Interviewer: A phenylalanine sits in the loops of this archaeal copper-binding protein, at the site facing a 63-residue minibinder. The target sequence is: MKKAAILLALLFLASCAEELPPSPPAPGETTPVQTGQLTEVTIEGFAFNPPVVTIRAGESVRFKNLDRVTHTATGDSFDTGPLASGESKEITFDTPGTYDYICTPHPNMKGKIVVQ

The binder starts as: DYYEKMLRLIRKYKIKIMKALKQGKKKEADKLLNELFIKLSAVATNKQMKDVEEAFVKMIDAA

Co-folded model of the target and the binder:
């Protein structure tokens, strides 16, 4: 029976789909309460993850370095300083605006905080 | 050639880091690793740097 090829189609689904993390809710979901929420940006693979975050004035971003190499998140008005492997720092953004930043030792690493 | 410069840096620092690890100089090995990636940022893409870091971490963790 050629049904074995169809059953293998189900197996390719398992190999294809299994490592996709649960998708975050699409843009437009609004139910999460922000009070007390701490937005985290992880530093891994010589990148800021996510590279762009949006927060409200008065909220904070936690930068956590998951690489073995030391990184920074450095903008015009804020700087985490050096974050060794596993270190983190919280930065509070009180003023609405767009805050571009880089890693100083690795300036091709770029990120953005949008404060509303 | 940026690729050739990248390979020369990797080889140079692999020797230095392995020597430091054999001498038990963990802080020196970390310093050398950070120096390497500052220099690599001028000649390597972020993806290339990610791949190189993974290789050095495997080497360091196996030591």
């Amino acid at each position: 029976m050629k049904k074995a090829a169809i059953l293998l189609a189900l197996l390719f689904l398992a190999s294809c789909a299994e490592e996709l993390p649960p998708s975050p809710p699409a843009p437009g979901e609004t139910t999460p309460v922000q009070t007390g929420q701490l937005t985290e940006v992880t530093i891994e693979g010589f990148a800021f993850n996510p590279p762009v975050v949006t927060i409200r004035a008065g909220e904070s971003v936690r930068f956590k370095n998951l690489d073995r190499v030391t990184h920074t998140a450095t903008g015009d008005s804020f700087d985490t300083g050096p974050l060794a492997s596993g270190e983190s720092k919280e930065i509070t953004f009180d003023t609405p605006g767009t805050y571009d930043y880089i890693c100083t030792p690795h300036p091709n690493m770029k990120g953005k905080i949008v404060v509303q | 050639d940026y690729y050739e410069k990248m390979l020369r840096l990797i080889r140079k620092y692999k020797i230095k880091i392995m020597k430091a690890l054999k001498q038990g100089k963990k802080k020196e090995a970390d310093k050398l690793l950070n120096e390497l990636f500052i220099k690599l940022s001028a000649v390597a893409t972020n993806k290339q740097m990610k791949d190189v870091e993974e290789a050095f971490v495997k080497m360091i963790d196996a030591a």

How do they meet?

Designer: That phenylalanine is target F46. The binder's second and third helices lie against it and two other target stretches, D67 to T70 and P105 to N108. All structures here are computed, and each change in binding reflects how a prediction model rates that mutant's interface, with nothing measured.

Interviewer: With the best binder so far as the parent sequence, what do S41V and V57E do?

Designer: Binder S41 hydrogen-bonds to the target's P105 backbone and touches H106, while V57 rests against target R68. Predicted affinity falls sharply, and no reliable bound structure emerges. Valine cannot make serine's side-chain hydrogen bond, which may matter, but glutamate could share the blame.

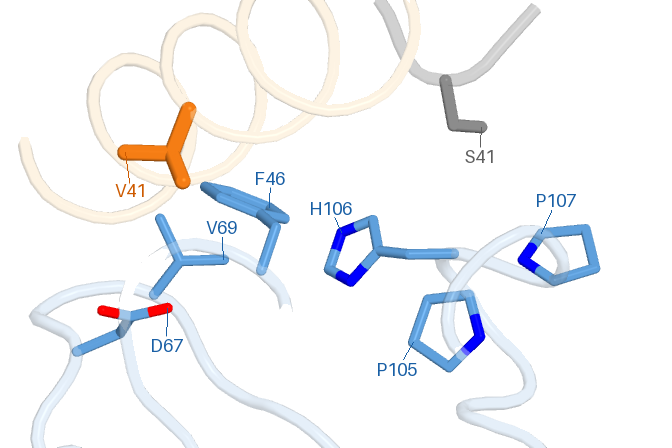
S41V on the parent pose near target P105 and H106, with old side chains gray, new ones orange and target residues blue. Throughout, dashed lines are the polar contacts of just the one model drawn; only those that persist from model to model count as bonds in the text.

Interviewer: What about N34D with F37Y?

Designer: Binder N34 hydrogen-bonds to target T70, including its backbone, and F37 covers target F46 and V69. The calculation strongly disfavors the pair and leaves its placement uncertain. Aspartate loses the amide's donor group, and tyrosine brings a hydroxyl to a greasy patch. Either could be costly.

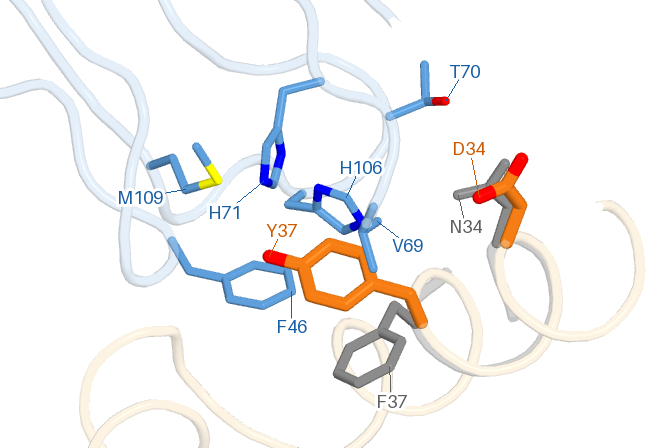
F37Y and N34D on the parent pose, beside target F46, V69 and T70.

Interviewer: And K14R with A42P?

Designer: Neither has a steady target contact: K14 is in the binder's first helix, A42 in the loop after the second. The mutant is predicted to improve binding and becomes the parent sequence. The new residues make no steady contact either, but the pose shifts. Proline may stiffen the loop, though contacts don't explain the gain.

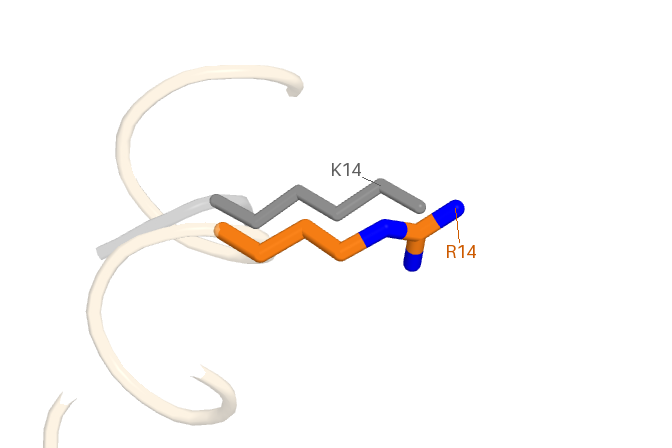
K14R, with no target residue near enough to draw.

Interviewer: How do N34S and I38L fare?

Designer: In the second helix, N34 bonds to the target's T70 backbone and I38 leans on target P105. These mutations are predicted to impair binding severely, with no dependable pose. Serine may be too short to reach T70, and leucine's different branching may change the fit.

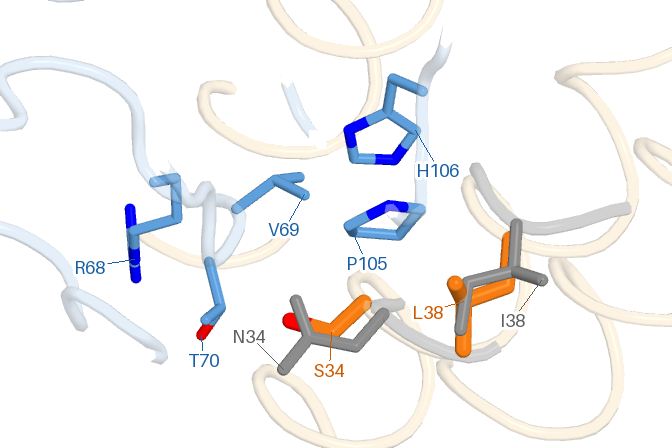
N34S and I38L near target T70 and P105.

Interviewer: Suppose L33I accompanies S41V?

Designer: Binder L33 lies against target R68 and V69, and S41 now just contacts target H106. Predicted affinity drops steeply. V41 still meets H106, but I33 only grazes its partners. Binder E53 gains contact with R68, while binder D61 loses its salt bridge to it. Isoleucine branches nearer the backbone than leucine, perhaps unsettling that region, although S41V appears in both this loss and an earlier one.

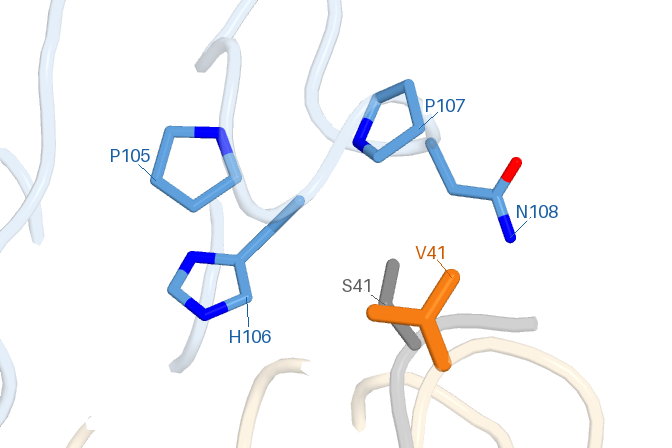
S41V beside target P105, H106, P107 and N108.

Interviewer: Take I38A, S41H, N46W and K50E together.

Designer: I38 and S41 meet target P105 and H106. In the third helix, binder N46 touches target F46 and bonds to the N108 backbone, and K50 lies against target G45. The set is heavily disfavored by the calculation, and no clear complex forms. The two new rings may crowd the loops where small polar groups fit.

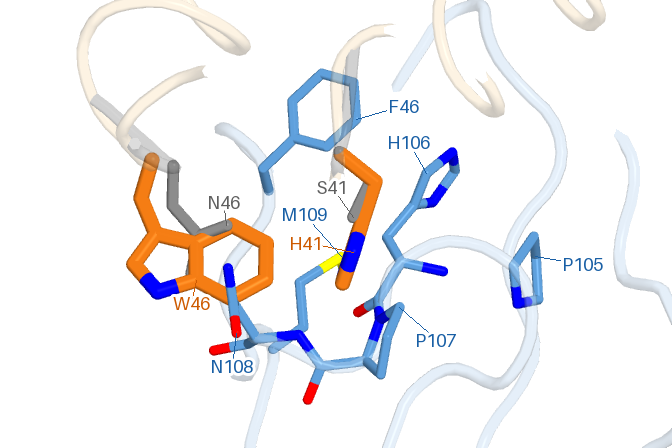
N46W and S41H on the parent pose, near target F46, H106 and N108.

Interviewer: What happens with I38L, S41W, N46V and D61Q?

Designer: The first three positions face target P105, H106, F46 and N108, and D61 pairs with target R68. The mutant is predicted to diminish binding greatly, and its position is unresolved. Valine has no side-chain donor, glutamine cannot form a salt bridge, and tryptophan is bulky, so several causes are plausible.

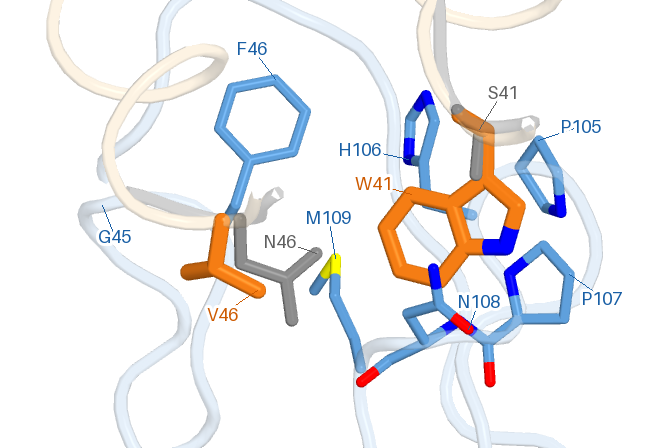
S41W and N46V on the parent pose, near target F46, H106 and N108.

Interviewer: And F37D with V57E?

Designer: F37 covers target F46 and V69, and V57 touches target R68. Predicted affinity plunges, with no trustworthy pose. Burying aspartate against nonpolar residues probably costs its hydration. Glutamate might seem a natural partner for arginine, but neither mutant carrying V57E supports that.

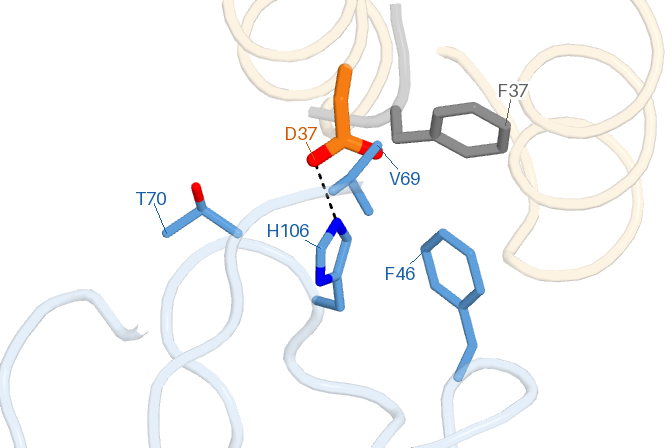
F37D facing target F46 and V69.

Interviewer: What of M49L and E53Q?

Designer: Both are in the third helix. M49 touches target F46. E53 contacts target F46, D67 and V69 and bonds to the backbone of R68 and V69, with its negative charge close to D67's. The calculation favors this mutant, making it the parent sequence. L49 still meets F46, and Q53 keeps the backbone bonds while adding a hydrogen bond to D67. Replacing repulsion with a donor of similar shape is the likely benefit, though leucine may contribute.

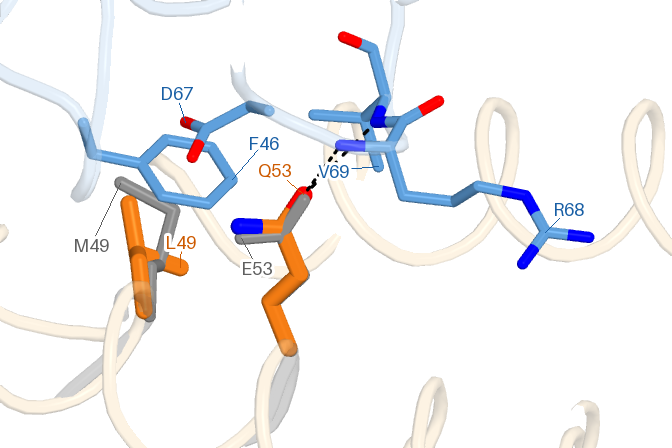
E53Q and M49L against target F46, D67, R68 and V69.

Interviewer: How about L33F, N46V, L49D and Q53K?

Designer: L33 meets target R68 and V69. Binder N46, L49 and Q53 surround target F46, with both amides bonding to target backbone. The combination is predicted to weaken binding drastically, and the model cannot place it reliably. Lysine might complement D67, but it cannot accept hydrogen bonds as glutamine does, and aspartate puts charge against F46.

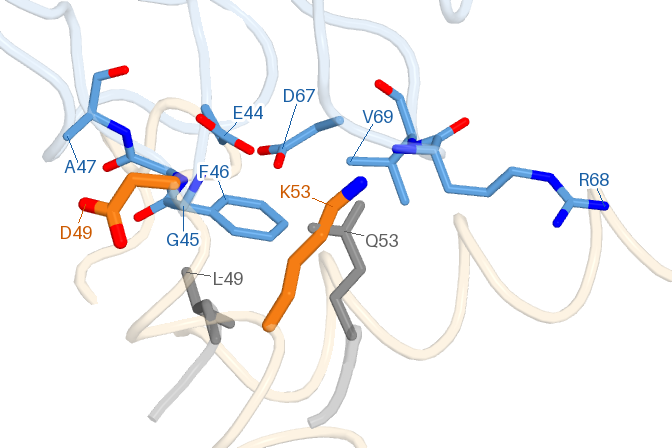
Q53K and L49D on the parent pose, near target F46 and D67.

Interviewer: Consider D30S, F37L, A44D and K50E.

Designer: Binder D30 now forms a salt bridge with target R68, F37 covers target F46 and V69, A44 brushes target N108, and K50 meets target G45. Predicted affinity falls a long way, without a settled pose. Serine gives up the charge pairing, and two new acids may sit poorly against the loops. Leucine's own effect is hidden among these changes.

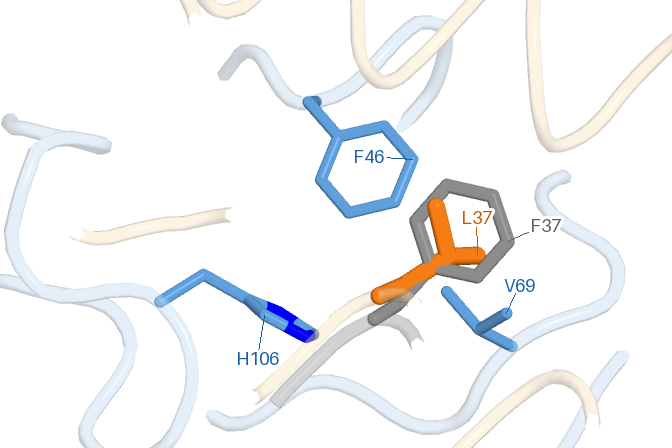
F37L on the parent pose, near target F46, V69 and H106.

Interviewer: What follows from S41M and L49Y?

Designer: S41 touches target H106, and L49 touches target F46. The calculation disfavors them by a wide margin and finds no convincing arrangement. Both replacements are larger, so crowding is a reasonable guess.

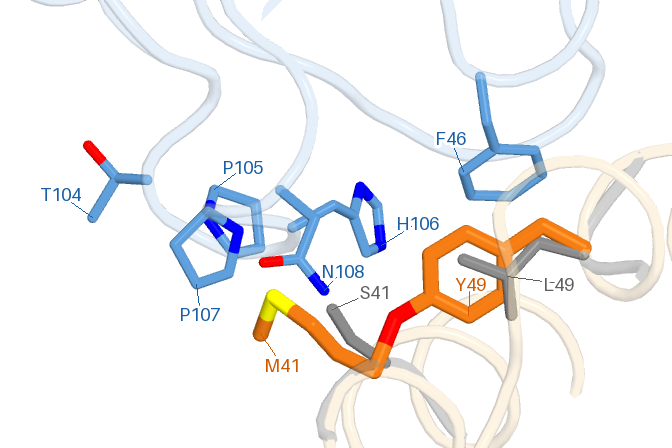
S41M and L49Y on the parent pose, near target H106 and F46.

Interviewer: And D30G, N34K, S41N and K50Y?

Designer: In order, the old residues meet target R68, T70, H106 and G45. These mutations are predicted to impair binding substantially, leaving the docking in doubt. Glycine removes a salt bridge and can loosen a helix, while lysine may not reproduce asparagine's bonds to T70.

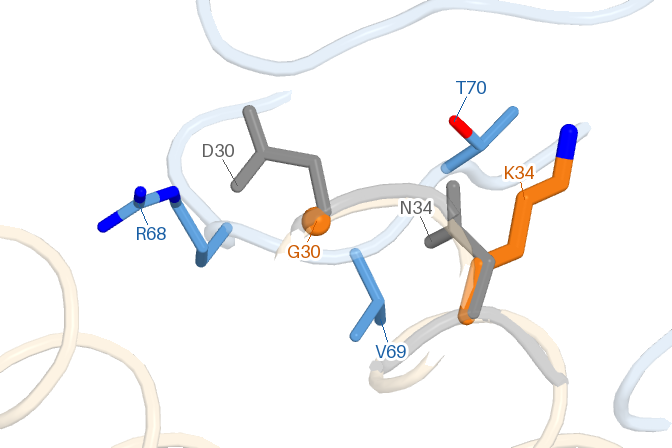
N34K and D30G on the parent pose, near target R68, V69 and T70.

Interviewer: What about L33V, F37K, Q53G and D61N?

Designer: L33 and F37 flank target V69, Q53 bonds to the same loop, and D61 pairs with target R68. A large fall in affinity is predicted, with no credible pose. The mutant strips out polar anchors and puts a charge on the nonpolar patch, so no single cause stands out.

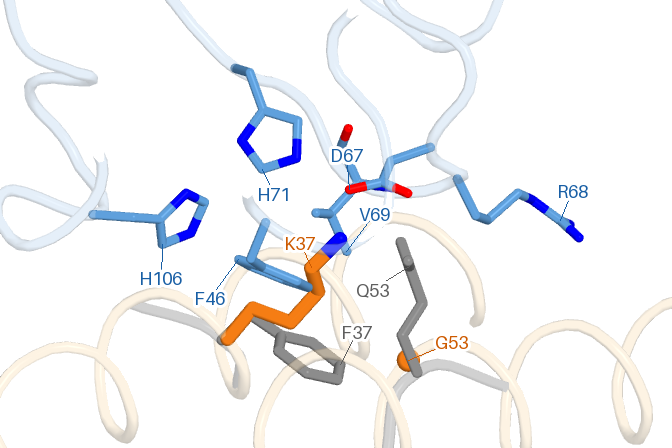
Q53G and F37K on the parent pose, near target F46, D67 and V69.

Interviewer: How do L49V and Q53N compare with the parent sequence?

Designer: L49 rests on target F46, and Q53 bonds to target D67 and the backbone of R68 and V69. The pair is strongly disfavored by the calculation, and its pose is unreliable. Each keeps its chemical class but loses a carbon, suggesting that reach matters at one or both positions.

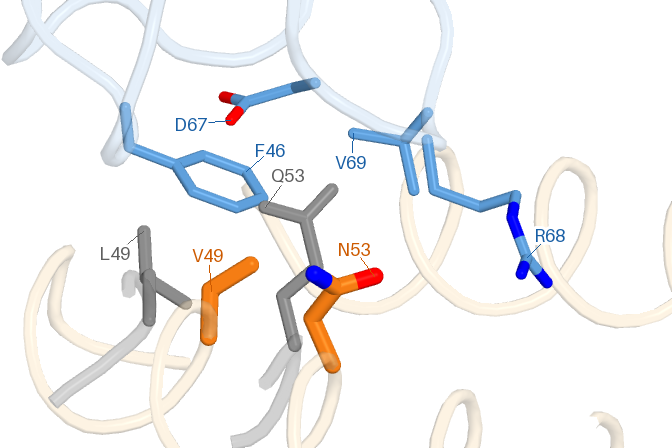
Q53N and L49V near target F46, D67, R68 and V69.

Interviewer: And L33Q with Q53M?

Designer: L33 lies along target R68 and V69, and Q53 hydrogen-bonds to that loop. Predicted affinity is far lower, with no well-defined complex. Methionine has roughly glutamine's length but lacks its amide, while glutamine at 33 makes a nonpolar contact polar. Both may be mismatches.

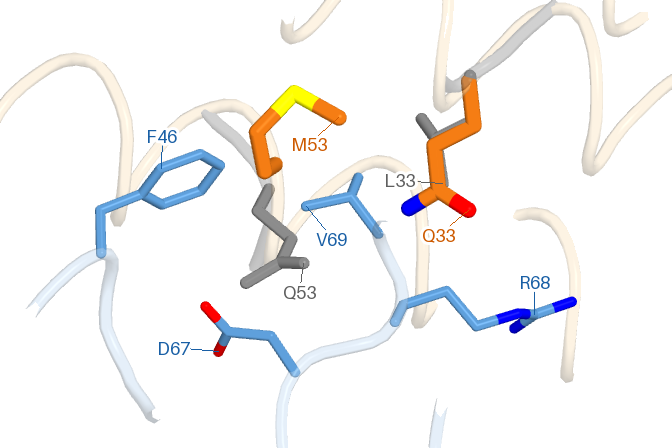
Q53M and L33Q on the parent pose, near target D67, R68 and V69.

Interviewer: What do E4M, F37A, I38V and D51E give?

Designer: Binder E4 and D51 have no steady target contact. F37 covers target F46 and V69, and I38 meets target P105. The set is predicted to boost binding and is carried forward as the parent sequence. M4 and E51 still lack steady contacts, A37 reaches both F46 and V69, and V38 only skims P105 and H106. Binder N34 gains contact with V69 but keeps only its backbone bond to T70, and Q53 gains contact with R68 as L33 loses it. Smaller side chains may let the helix settle differently, but no one mutation can take the credit.

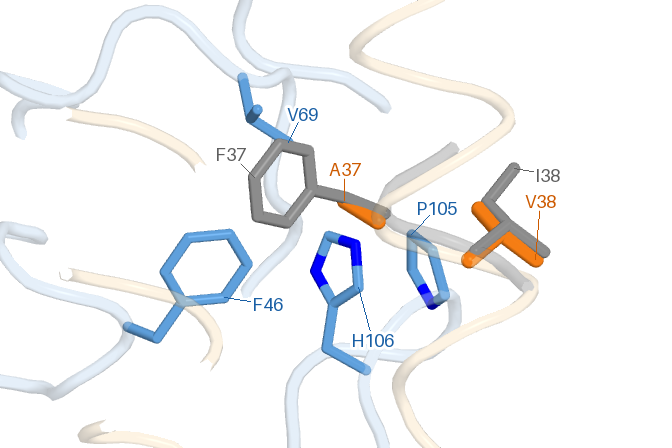
F37A and I38V near target F46, V69, P105 and H106.

Interviewer: And Q53R with I60T?

Designer: Q53 is bonded into the target's D67 loop, and binder I60 lightly touches target R68. The mutations are predicted to diminish binding sharply, and no firm pose results. Arginine may be too large for glutamine's place and could repel R68, though threonine's part is unknown.

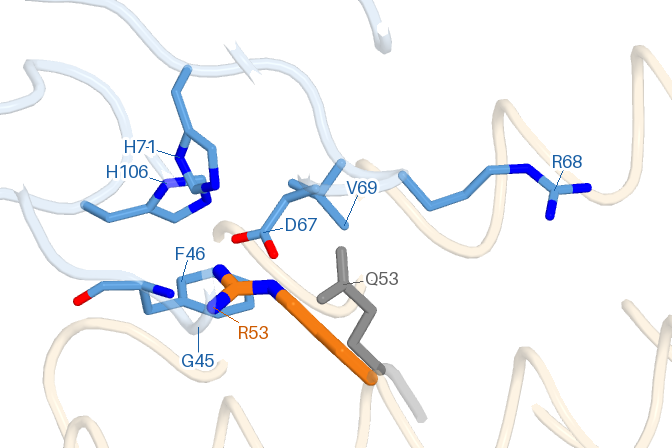
Q53R on the parent pose, near target F46, D67, R68 and V69.

Interviewer: Which design comes out best?

Designer: It combines K14R, A42P, M49L, E53Q, E4M, F37A, I38V and D51E. The calculation favors it greatly over the start and is confident in its interface. Its sequence is: DYYMKMLRLIRKYRIKIMKALKQGKKKEADKLLNELAVKLSPVATNKQLKEVQEAFVKMIDAA

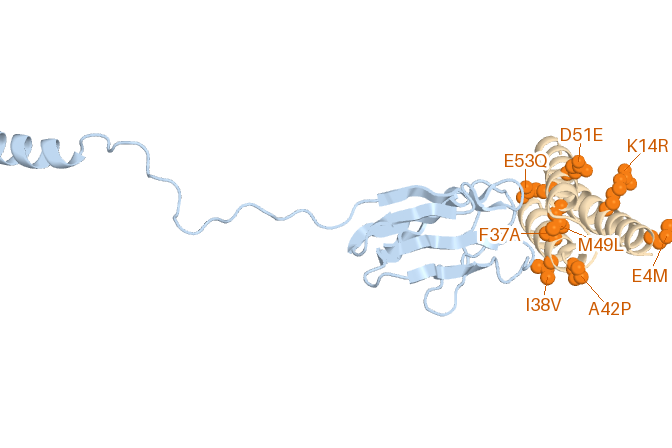
The final complex, with the target pale blue, the binder pale orange and side chains changed from the start as orange spheres.

Interviewer: So what does this target want from a binder?

Designer: The predictions favor nonpolar cover for target F46 and V69, supplied by binder L33, A37 and L49, with no need for a ring at 37. Around that patch they favor neutral amides: Q53 for target D67 and the R68 and V69 backbone, N34 for the T70 backbone, and N46 for the N108 backbone. Small S41 fits beside target H106, and K50 rests on target G45. Acidic D30 and D61 pair with target R68, while V57 lies against it.

They disfavor mutants that put charge on the nonpolar patch, enlarge position 41, remove those salt bridges, or change the length or chemistry of Q53. Since the mutations always come in groups, each of these preferences is an inference.